# Editing a helical minibinder against an Aeromonas monooxygenase

The surface covered by the binder lies on an antibiotic biosynthesis monooxygenase from Aeromonas. It consists of an alanine-rich helical face with an exposed glutamate, an adjoining proline-bearing loop, and histidines from a nearby helix. All structures and changes in binding described here were computed, and none was measured.

Target sequence: MSTVIVIARLVAQPGQGESLHRALQPLMEATRAEPGCLAYDLHQERDNPDAWMLFERWESDAALAAHNQAPHLAHFATTFGATLVERDVRYYHPLSR

Starting binder, 90 residues: DEEEEEEEEIEELIENFREYVRKAKELLEEFAEDDEIYKRILSYMRKVIGVFFEALSDEDEPSFDIEKFLEFLEEEIEEIEELFEEAKEQ

Computed backbone of the complex, before any changes:
Amino acid sequence: MSTVIVIARLVAQPGQGESLHRALQPLMEATRAEPGCLAYDLHQERDNPDAWMLFERWESDAALAAHNQAPHLAHFATTFGATLVERDVRYYHPLSR
Amino acid sequence: DEEEEEEEEIEELIENFREYVRKAKELLEEFAEDDEIYKRILSYMRKVIGVFFEALSDEDEPSFDIEKFLEFLEEEIEEIEELFEEAKEQ
Repeated sequence: MSTVIVIARLVAQPGQGESLHRALQPLMEATRAEPGCLAYDLHQERDNPDAWMLFERWESDAALAAHNQAPHLAHFATTFGATLVERDVRYYHPLSR
Repeated sequence: DEEEEEEEEIEELIENFREYVRKAKELLEEFAEDDEIYKRILSYMRKVIGVFFEALSDEDEPSFDIEKFLEFLEEEIEEIEELFEEAKEQ
């Protein structure tokens, strides 16, 4: 069983960074509650207030798959998420602890 | 003042949700993933997570009755505790 690291970069429309921050709060609370979610940490880019990054750790591929099917993720993706200028999601295998 | 009371209610809702999740996750650790009790706890958690997310995501402010939601959480905690007691009898 192998943990999965996900890094998602989300860029709101100019001036919408705080709106994105607010929209992410319910998603973060629900996602952190999911079995197998080990971390779901939000970061704001230092030089771009509209750019945000989620660092995620999932216990397994199965946990991540369940998250990708979750209604709260779908809701975000089809509402605020649909307005993003950039959405870049990458998956990693951890190499050290 | 009304804004302050609403914020306090939302904070209480979030804290109670987090406590439910903490208890449910602790109970999940007591069972194997193929155990029927594990699967039932997981099912309850997913239900509660969904209801919580809807309550927190209402754009028009929660016309959602926060007190009614807190009662729902108490009931779900009781369901989880009953499952744990059933497991101990086996």

The binder met this surface with its first two helices. Each mutant was made from the template, meaning the best design up to that point, and compared with it. All edits were in the binder.

## 1. L42D/I49Y/S57F

In the binder's second helix, Leu42 rested on target Pro35, Ile49 covered target Ala30 and Ala33, and Ser57 grazed target Pro26. The mutant was predicted to bind far worse and was dropped. No reliable bound arrangement emerged. A charge beside proline or bulky rings against a close-fitting surface could have been responsible.

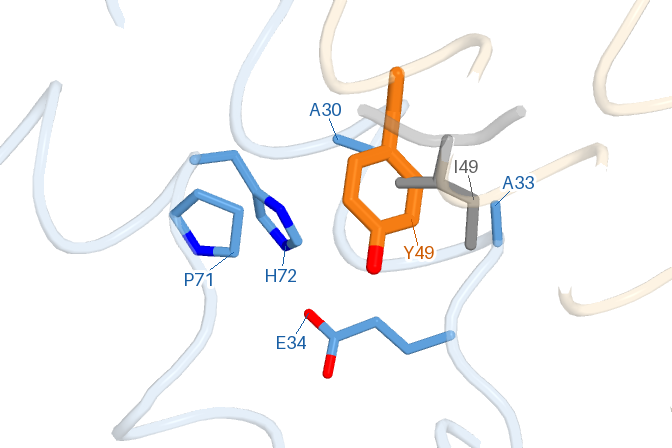
I49Y near target Ala30, Ala33 and His72, with the old side chain gray, the new one orange and target residues blue. Here and below, any dashes link polar atoms that lie close in one sampled model; a bond that most other predictions lack is treated as absent in the text.

## 2. F17H/F53L/L56K

Phe17, in the first helix, touched target Ala33. In the second, Phe53 lay among target Pro26, Leu27, Ala30, His72 and His75, while Leu56 met target Pro26 and Glu29. The calculation strongly disfavored the combination. It could not place the binder with confidence, perhaps because three hydrophobic contacts had become smaller or more polar at once.

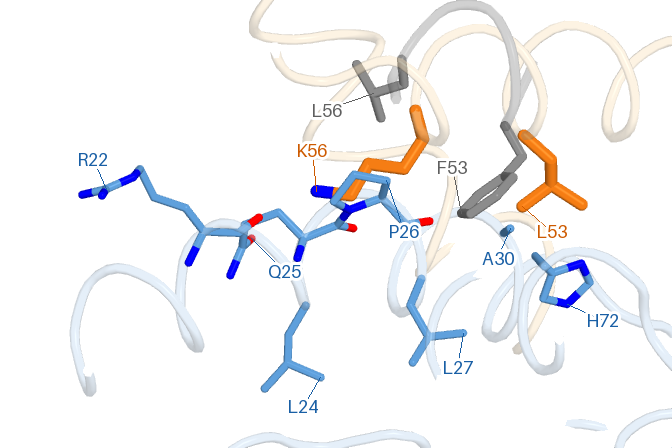
F53L/L56K laid onto the template's pose, near target Pro26, Leu27, Ala30 and His72.

## 3. F17R/F53Y/S57Y

These edits replaced Phe17 over target Ala33, Phe53 beside the target histidines, and Ser57 at the edge of target Pro26. By the model, the mutant was much less likely to bind. Its position was uncertain, leaving no contacts to interpret, although arginine seemed a poor partner for an alanine's methyl group.

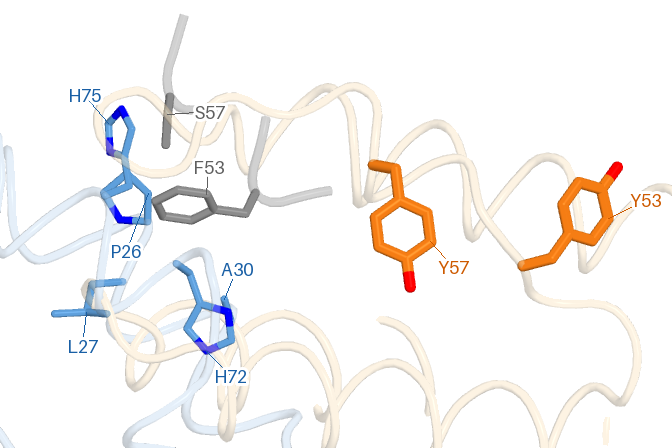
F53Y/S57Y laid onto the template's pose, near target Pro26, His72 and His75.

## 4. E33Y/F52R/L56F

Binder Glu33, in a loop, sat near the like charge of target Glu59. Phe52 leaned on target Glu29, and Leu56 on target Pro26 and Glu29. The set was predicted to be severely damaging, and no dependable complex was obtained. Any benefit from removing the repulsion or offering Glu29 an arginine was evidently insufficient.

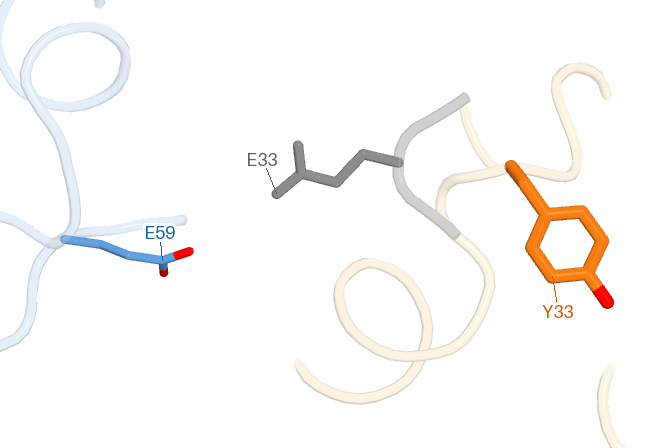
E33Y laid onto the template's pose, near target Glu59.

## 5. F53Y

This single edit added a hydroxyl to the ring lying among target Pro26, Leu27, Ala30, His72 and His75. It was predicted to be advantageous, and the mutant became the template.

Tyr53 kept all of those neighbors and formed a hydrogen bond to target His75. Tyrosine probably suited a site that offered both nonpolar surface and a polar partner. The result also suggested that mutant 3 had suffered from F17R, S57Y or their combination with this edit.

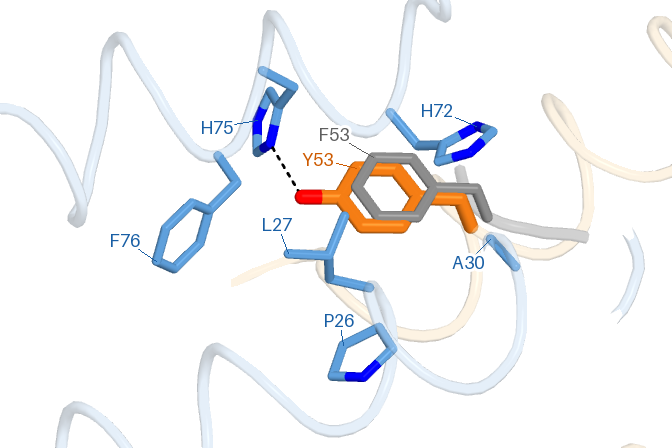
F53Y among target Pro26, Leu27, Ala30, His72 and His75.

## 6. L42N/I49T/Y53F

Leu42 had covered target Pro35, Ile49 had spanned target Ala30 and Ala33, and Tyr53 had bonded to target His75. Predicted binding was far worse, so the template stood.

Asn42 only brushed Pro35, Thr49 lost Ala33, and Phe53 lost both the hydrogen bond and target Leu27. Binder Lys25 gained hydrogen bonds to the backbone of target Glu34 and Cys37, which apparently did not make up for the thinner packing.

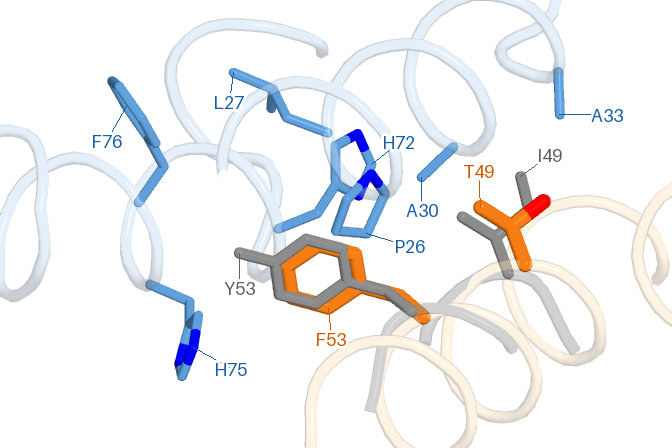
Y53F/I49T near target Ala30, Ala33, His72 and His75.

## 7. F17R/K25M/F52Y

Phe17 touched target Ala33 and Phe52 touched target Glu29. Lys25, in the first helix, lay across Ala33 and hydrogen-bonded to the backbone of target Arg32. The mutant was heavily disfavored by the calculation, which found no convincing way to dock it. Methionine cannot donate lysine's side-chain hydrogen bond, but the charge at position 17 was an equally plausible cause.

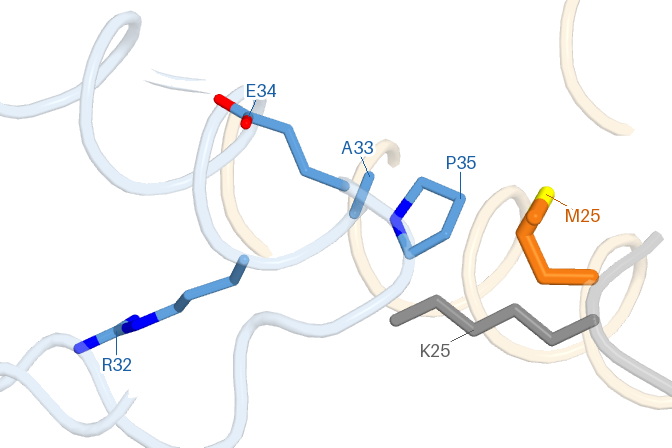
K25M laid onto the template's pose, near target Arg32, Ala33 and Glu34.

## 8. I14T/V21A/F52Y

In the first helix, Ile14 made only glancing contact with target Glu29, and Val21 faced target Ala33. Phe52 also met Glu29. This mutant was predicted to bind better, and all three edits entered the template.

Thr14 and Tyr52 both lay against Glu29, and Ala21 still touched Ala33. Binder Phe17 now reached target Ala30 and Lys25 bonded to the backbone of target Glu34, while Leu56 loosened from target Pro26. Smaller side chains may have let the first helix settle closer, and hydroxyl-bearing residues may suit a glutamate's surroundings, but no edit was isolated.

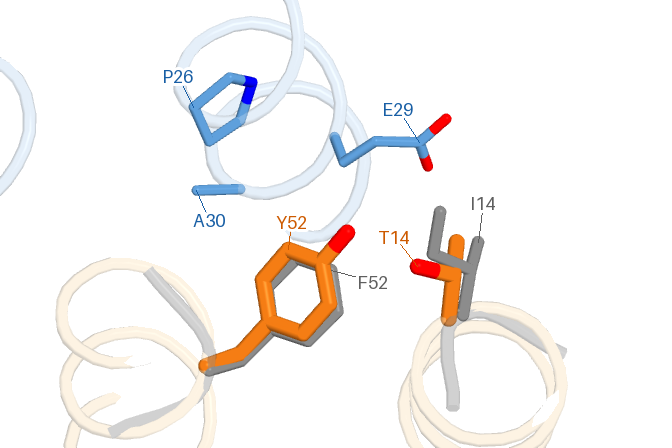
F52Y/I14T near target Pro26, Glu29 and Ala30.

## 9. F17L/L42A/E59P

Phe17 covered target Ala30 and Ala33, and Leu42 met target Pro35. The binder's own Glu59, in a loop, had no lasting contact with the target. The model made this mutant less likely to bind, and it was set aside.

Leu17 no longer held contact with the target, whereas Ala42 still reached Pro35 and Pro59 stayed clear. Binder Lys25 gained a bond to the backbone of target Cys37, and binder Glu33 bonded to target Ser60 while approaching target Glu59. Losing the ring over the alanines was the most visible cost, though the new proline could also have mattered.

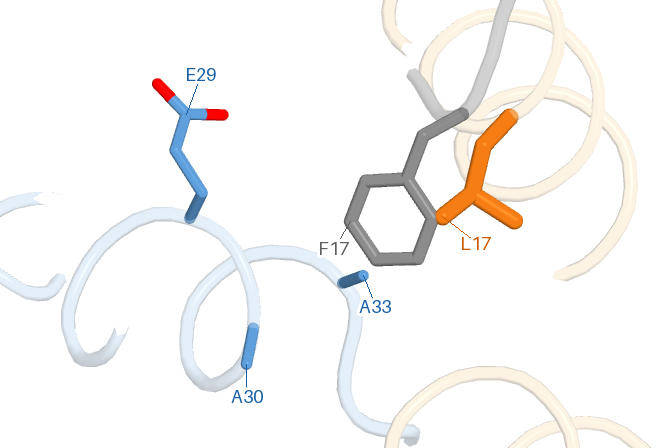
F17L near target Glu29, Ala30 and Ala33.

## 10. I49R/Y53N/E59D

Ile49 sat on target Ala30 and Ala33, Tyr53 occupied the site beside target His75, and binder Glu59 was off the interface. The edits were predicted to be highly damaging. No trustworthy placement resulted, plausibly because a charge now faced the alanines and asparagine was too small to replace the ring.

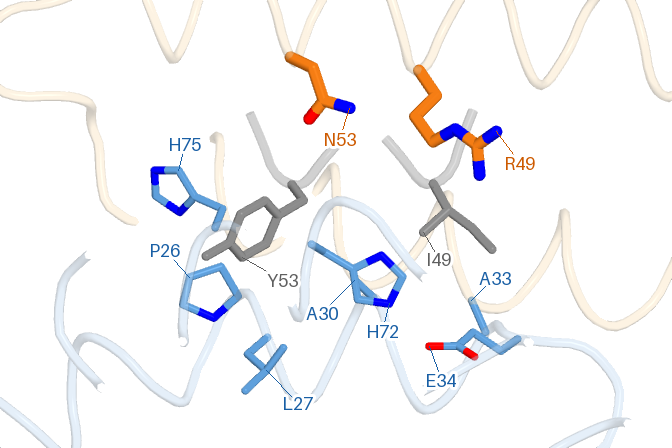
Y53N/I49R laid onto the template's pose, near target Ala30, Ala33, His72 and His75.

## 11. F17L/Y52W/E59R

Phe17 lay over target Ala30 and Ala33, Tyr52 bordered target Glu29, and binder Glu59 had no regular partner. The calculation went strongly against this mutant and left its binding mode unresolved. It shared F17L with mutant 9, and the bulkier tryptophan may have added crowding.

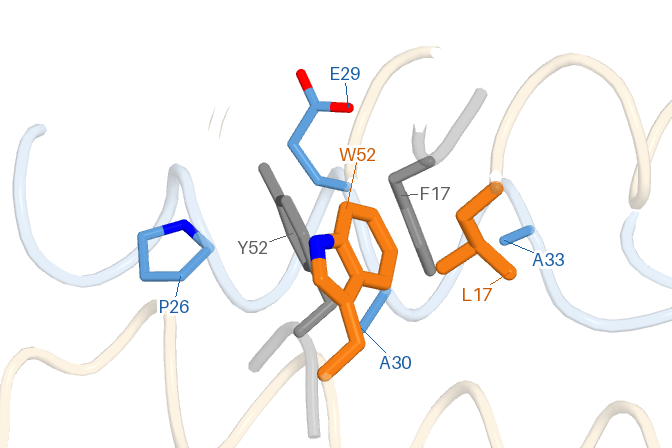
Y52W/F17L near target Glu29, Ala30 and Ala33.

## 12. A21L/K25R/L42E

Ala21 faced target Ala33, Lys25 bonded to the backbone of target Arg32 and Glu34, and Leu42 rested on target Pro35. The mutant was predicted to bind much worse.

Leu21 and Glu42 kept the same partners, and Arg25 bonded to the backbone of Arg32 and Ala33. However, binder Phe17 lost target Ala30, binder Leu28 lost Pro35, and binder Glu33 neared target Glu59. The larger side chains may have propped the first helix away from the surface.

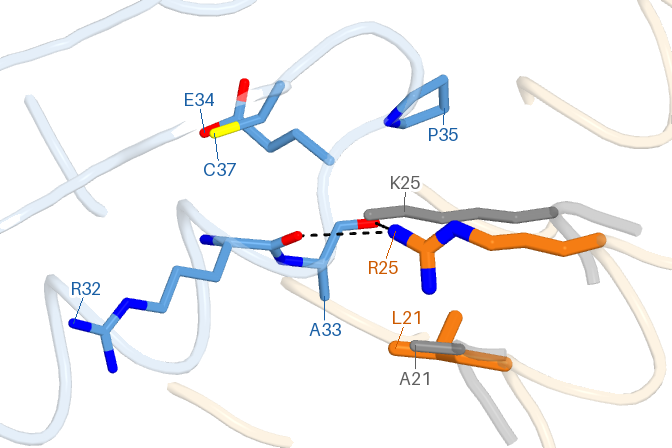
K25R/A21L near target Arg32, Ala33, Glu34 and Pro35.

## 13. Y52R/Y53N/E59A

Tyr52 met target Glu29, Tyr53 bridged target Pro26 and the histidines, and binder Glu59 lay outside the contact area. Binding became far less likely, by the model, and no credible complex formed. Removing two adjacent rings probably cost more packing than an arginine near Glu29 could repay.

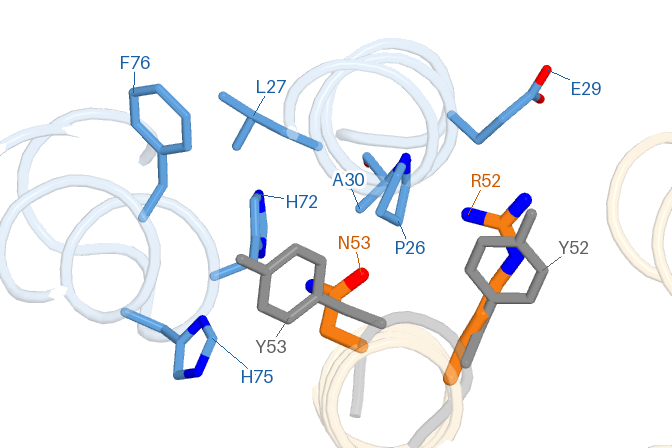
Y53N/Y52R laid onto the template's pose, near target Pro26, Glu29, His72 and His75.

## 14. F17Y/L28M/L42V

Phe17 covered target Ala30 and Ala33, while Leu28 and Leu42 met target Pro35 from different helices. The prediction was of severe damage, with no well-defined docking. That was hard to explain for such conservative edits, although a hydroxyl at position 17 may have lacked a partner.

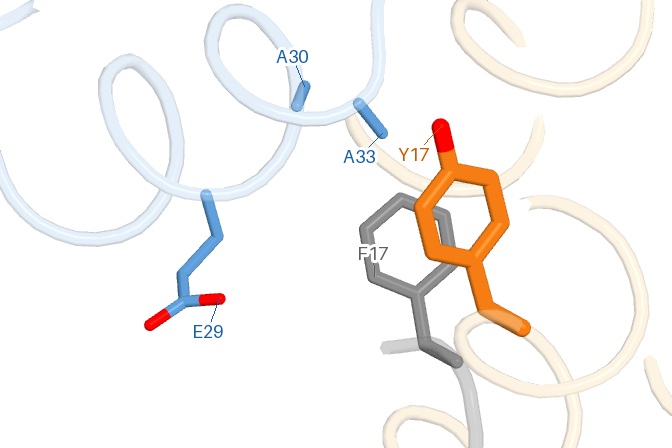
F17Y near target Glu29, Ala30 and Ala33.

## 15. R18H/L42S/Y53L

Arg18, in the first helix, formed a salt bridge with target Glu29. Leu42 touched target Pro35, and Tyr53 bonded to target His75. The calculation disfavored the mutant by a wide margin and could not settle on a complex. Histidine, shorter and mostly neutral, was unlikely to preserve the bridge, and leucine offered neither ring nor hydroxyl.

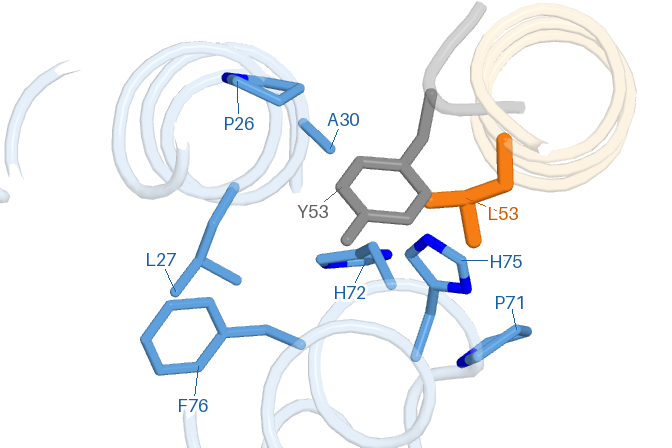
Y53L near target Pro26, Leu27, His72 and His75.

## 16. T14N/Y53Q/S57Q

Thr14 lay against target Glu29, Tyr53 filled the histidine site, and Ser57 skimmed target Pro26 and His75. This mutant was predicted to bind far worse, and its placement was unreliable. Glutamine can form hydrogen bonds, but it probably could not supply the broad, flat surface of Tyr53.

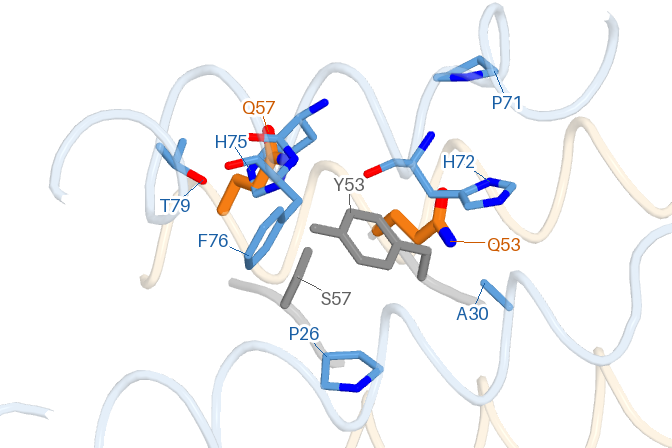
Y53Q/S57Q laid onto the template's pose, near target Pro26, His72 and His75.

## 17. V51K

Val51, in the second helix, made no sustained contact with the target. The edit was predicted to be tolerated, with essentially no change, and was not carried forward. Lys51 also stayed off the target, which probably explained the indifference.

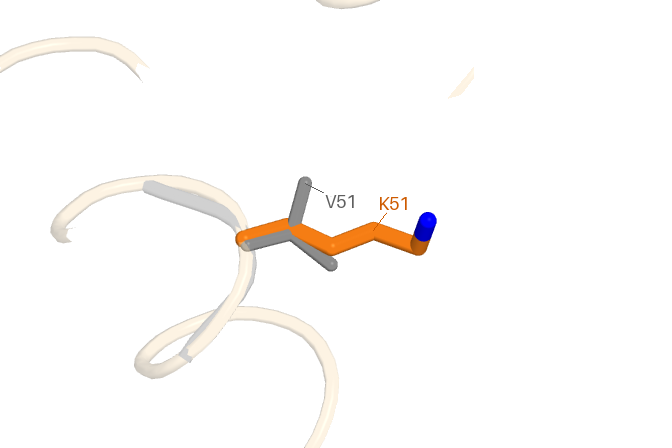
V51K, with no target residue close enough to be drawn.

## 18. E8R/L42A/L56V

Glu8, in the first helix, was away from the interface. Leu42 rested on target Pro35, and Leu56 only brushed target Pro26. The calculation favored this mutant, which became the template.

Val56 sat more firmly on Pro26, Ala42 kept Pro35, and Arg8 remained clear of the target. Binder Lys25 added a bond to the backbone of target Cys37, and binder Glu33 bonded to target Ser60 despite nearing target Glu59. Those shifts had also accompanied L42A in mutant 9, so alanine may have let the target loop approach. They had not rescued that mutant, and the gain here could not be assigned to one edit.

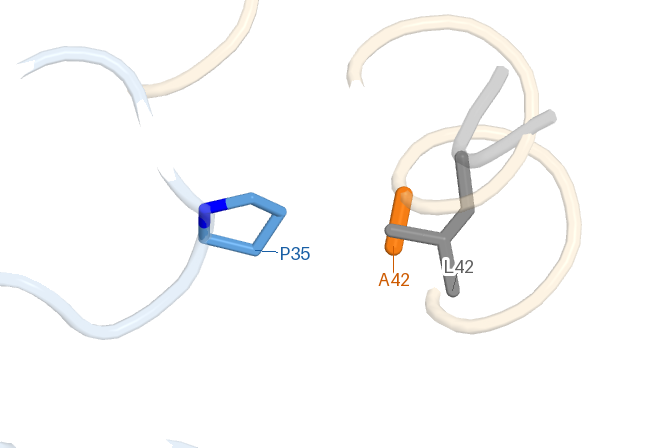
L42A beside target Pro35.

## The resulting design

Mutant 18 was the best design overall, with a confidently modelled interface and far better predicted binding than the start. It carried E8R/I14T/V21A/L42A/Y52 substitutions' full lineage from mutants 5, 8 and 18, namely Arg8, Thr14, Ala21, Ala42, Tyr52, Tyr53 and Val56.

Final binder: DEEEEEEREIEELTENFREYARKAKELLEEFAEDDEIYKRIASYMRKVIGVYYEAVSDEDEPSFDIEKFLEFLEEEIEEIEELFEEAKEQ

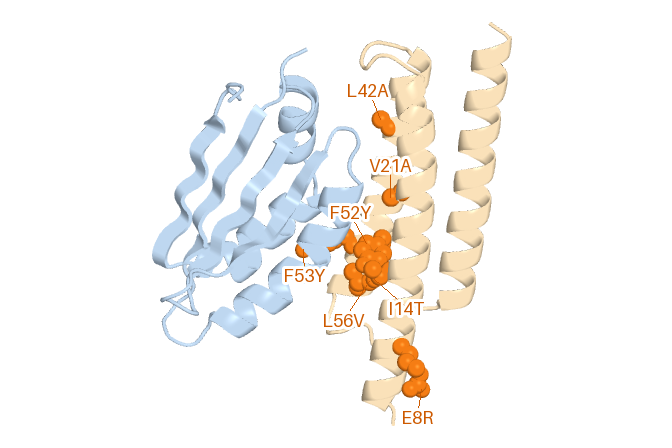
The final complex, with the target pale blue, the binder pale orange and side chains that differ from the start as orange spheres.

## What the target wants from a binder

The predictions favor tyrosine at binder position 53, covering target Pro26, Leu27, Ala30 and His72 while hydrogen-bonding to His75. This was the only gain traced to a single edit, so the other preferences are less certain.

Over target Ala30 and Ala33, they favor hydrophobic Phe17 and Ile49, with a small residue at 21. Around target Glu29, the preferred design had a salt bridge from Arg18, flanked by Thr14 and Tyr52. At the target loop, Lys25 supplied hydrogen bonds to the backbone, while Leu28, Ala42 and Met45 surrounded Pro35. Compact Val56 suited target Pro26.

The predictions argue against replacing Phe17, losing the ring at 53, placing polar or charged groups at 42 or 49, and adding bulk at 21, 56 or 57. Extra hydrogen bonds did not rescue mutants that lost packing, and what the calculation favors is a close, largely nonpolar fit with polar groups placed where the target offers a partner.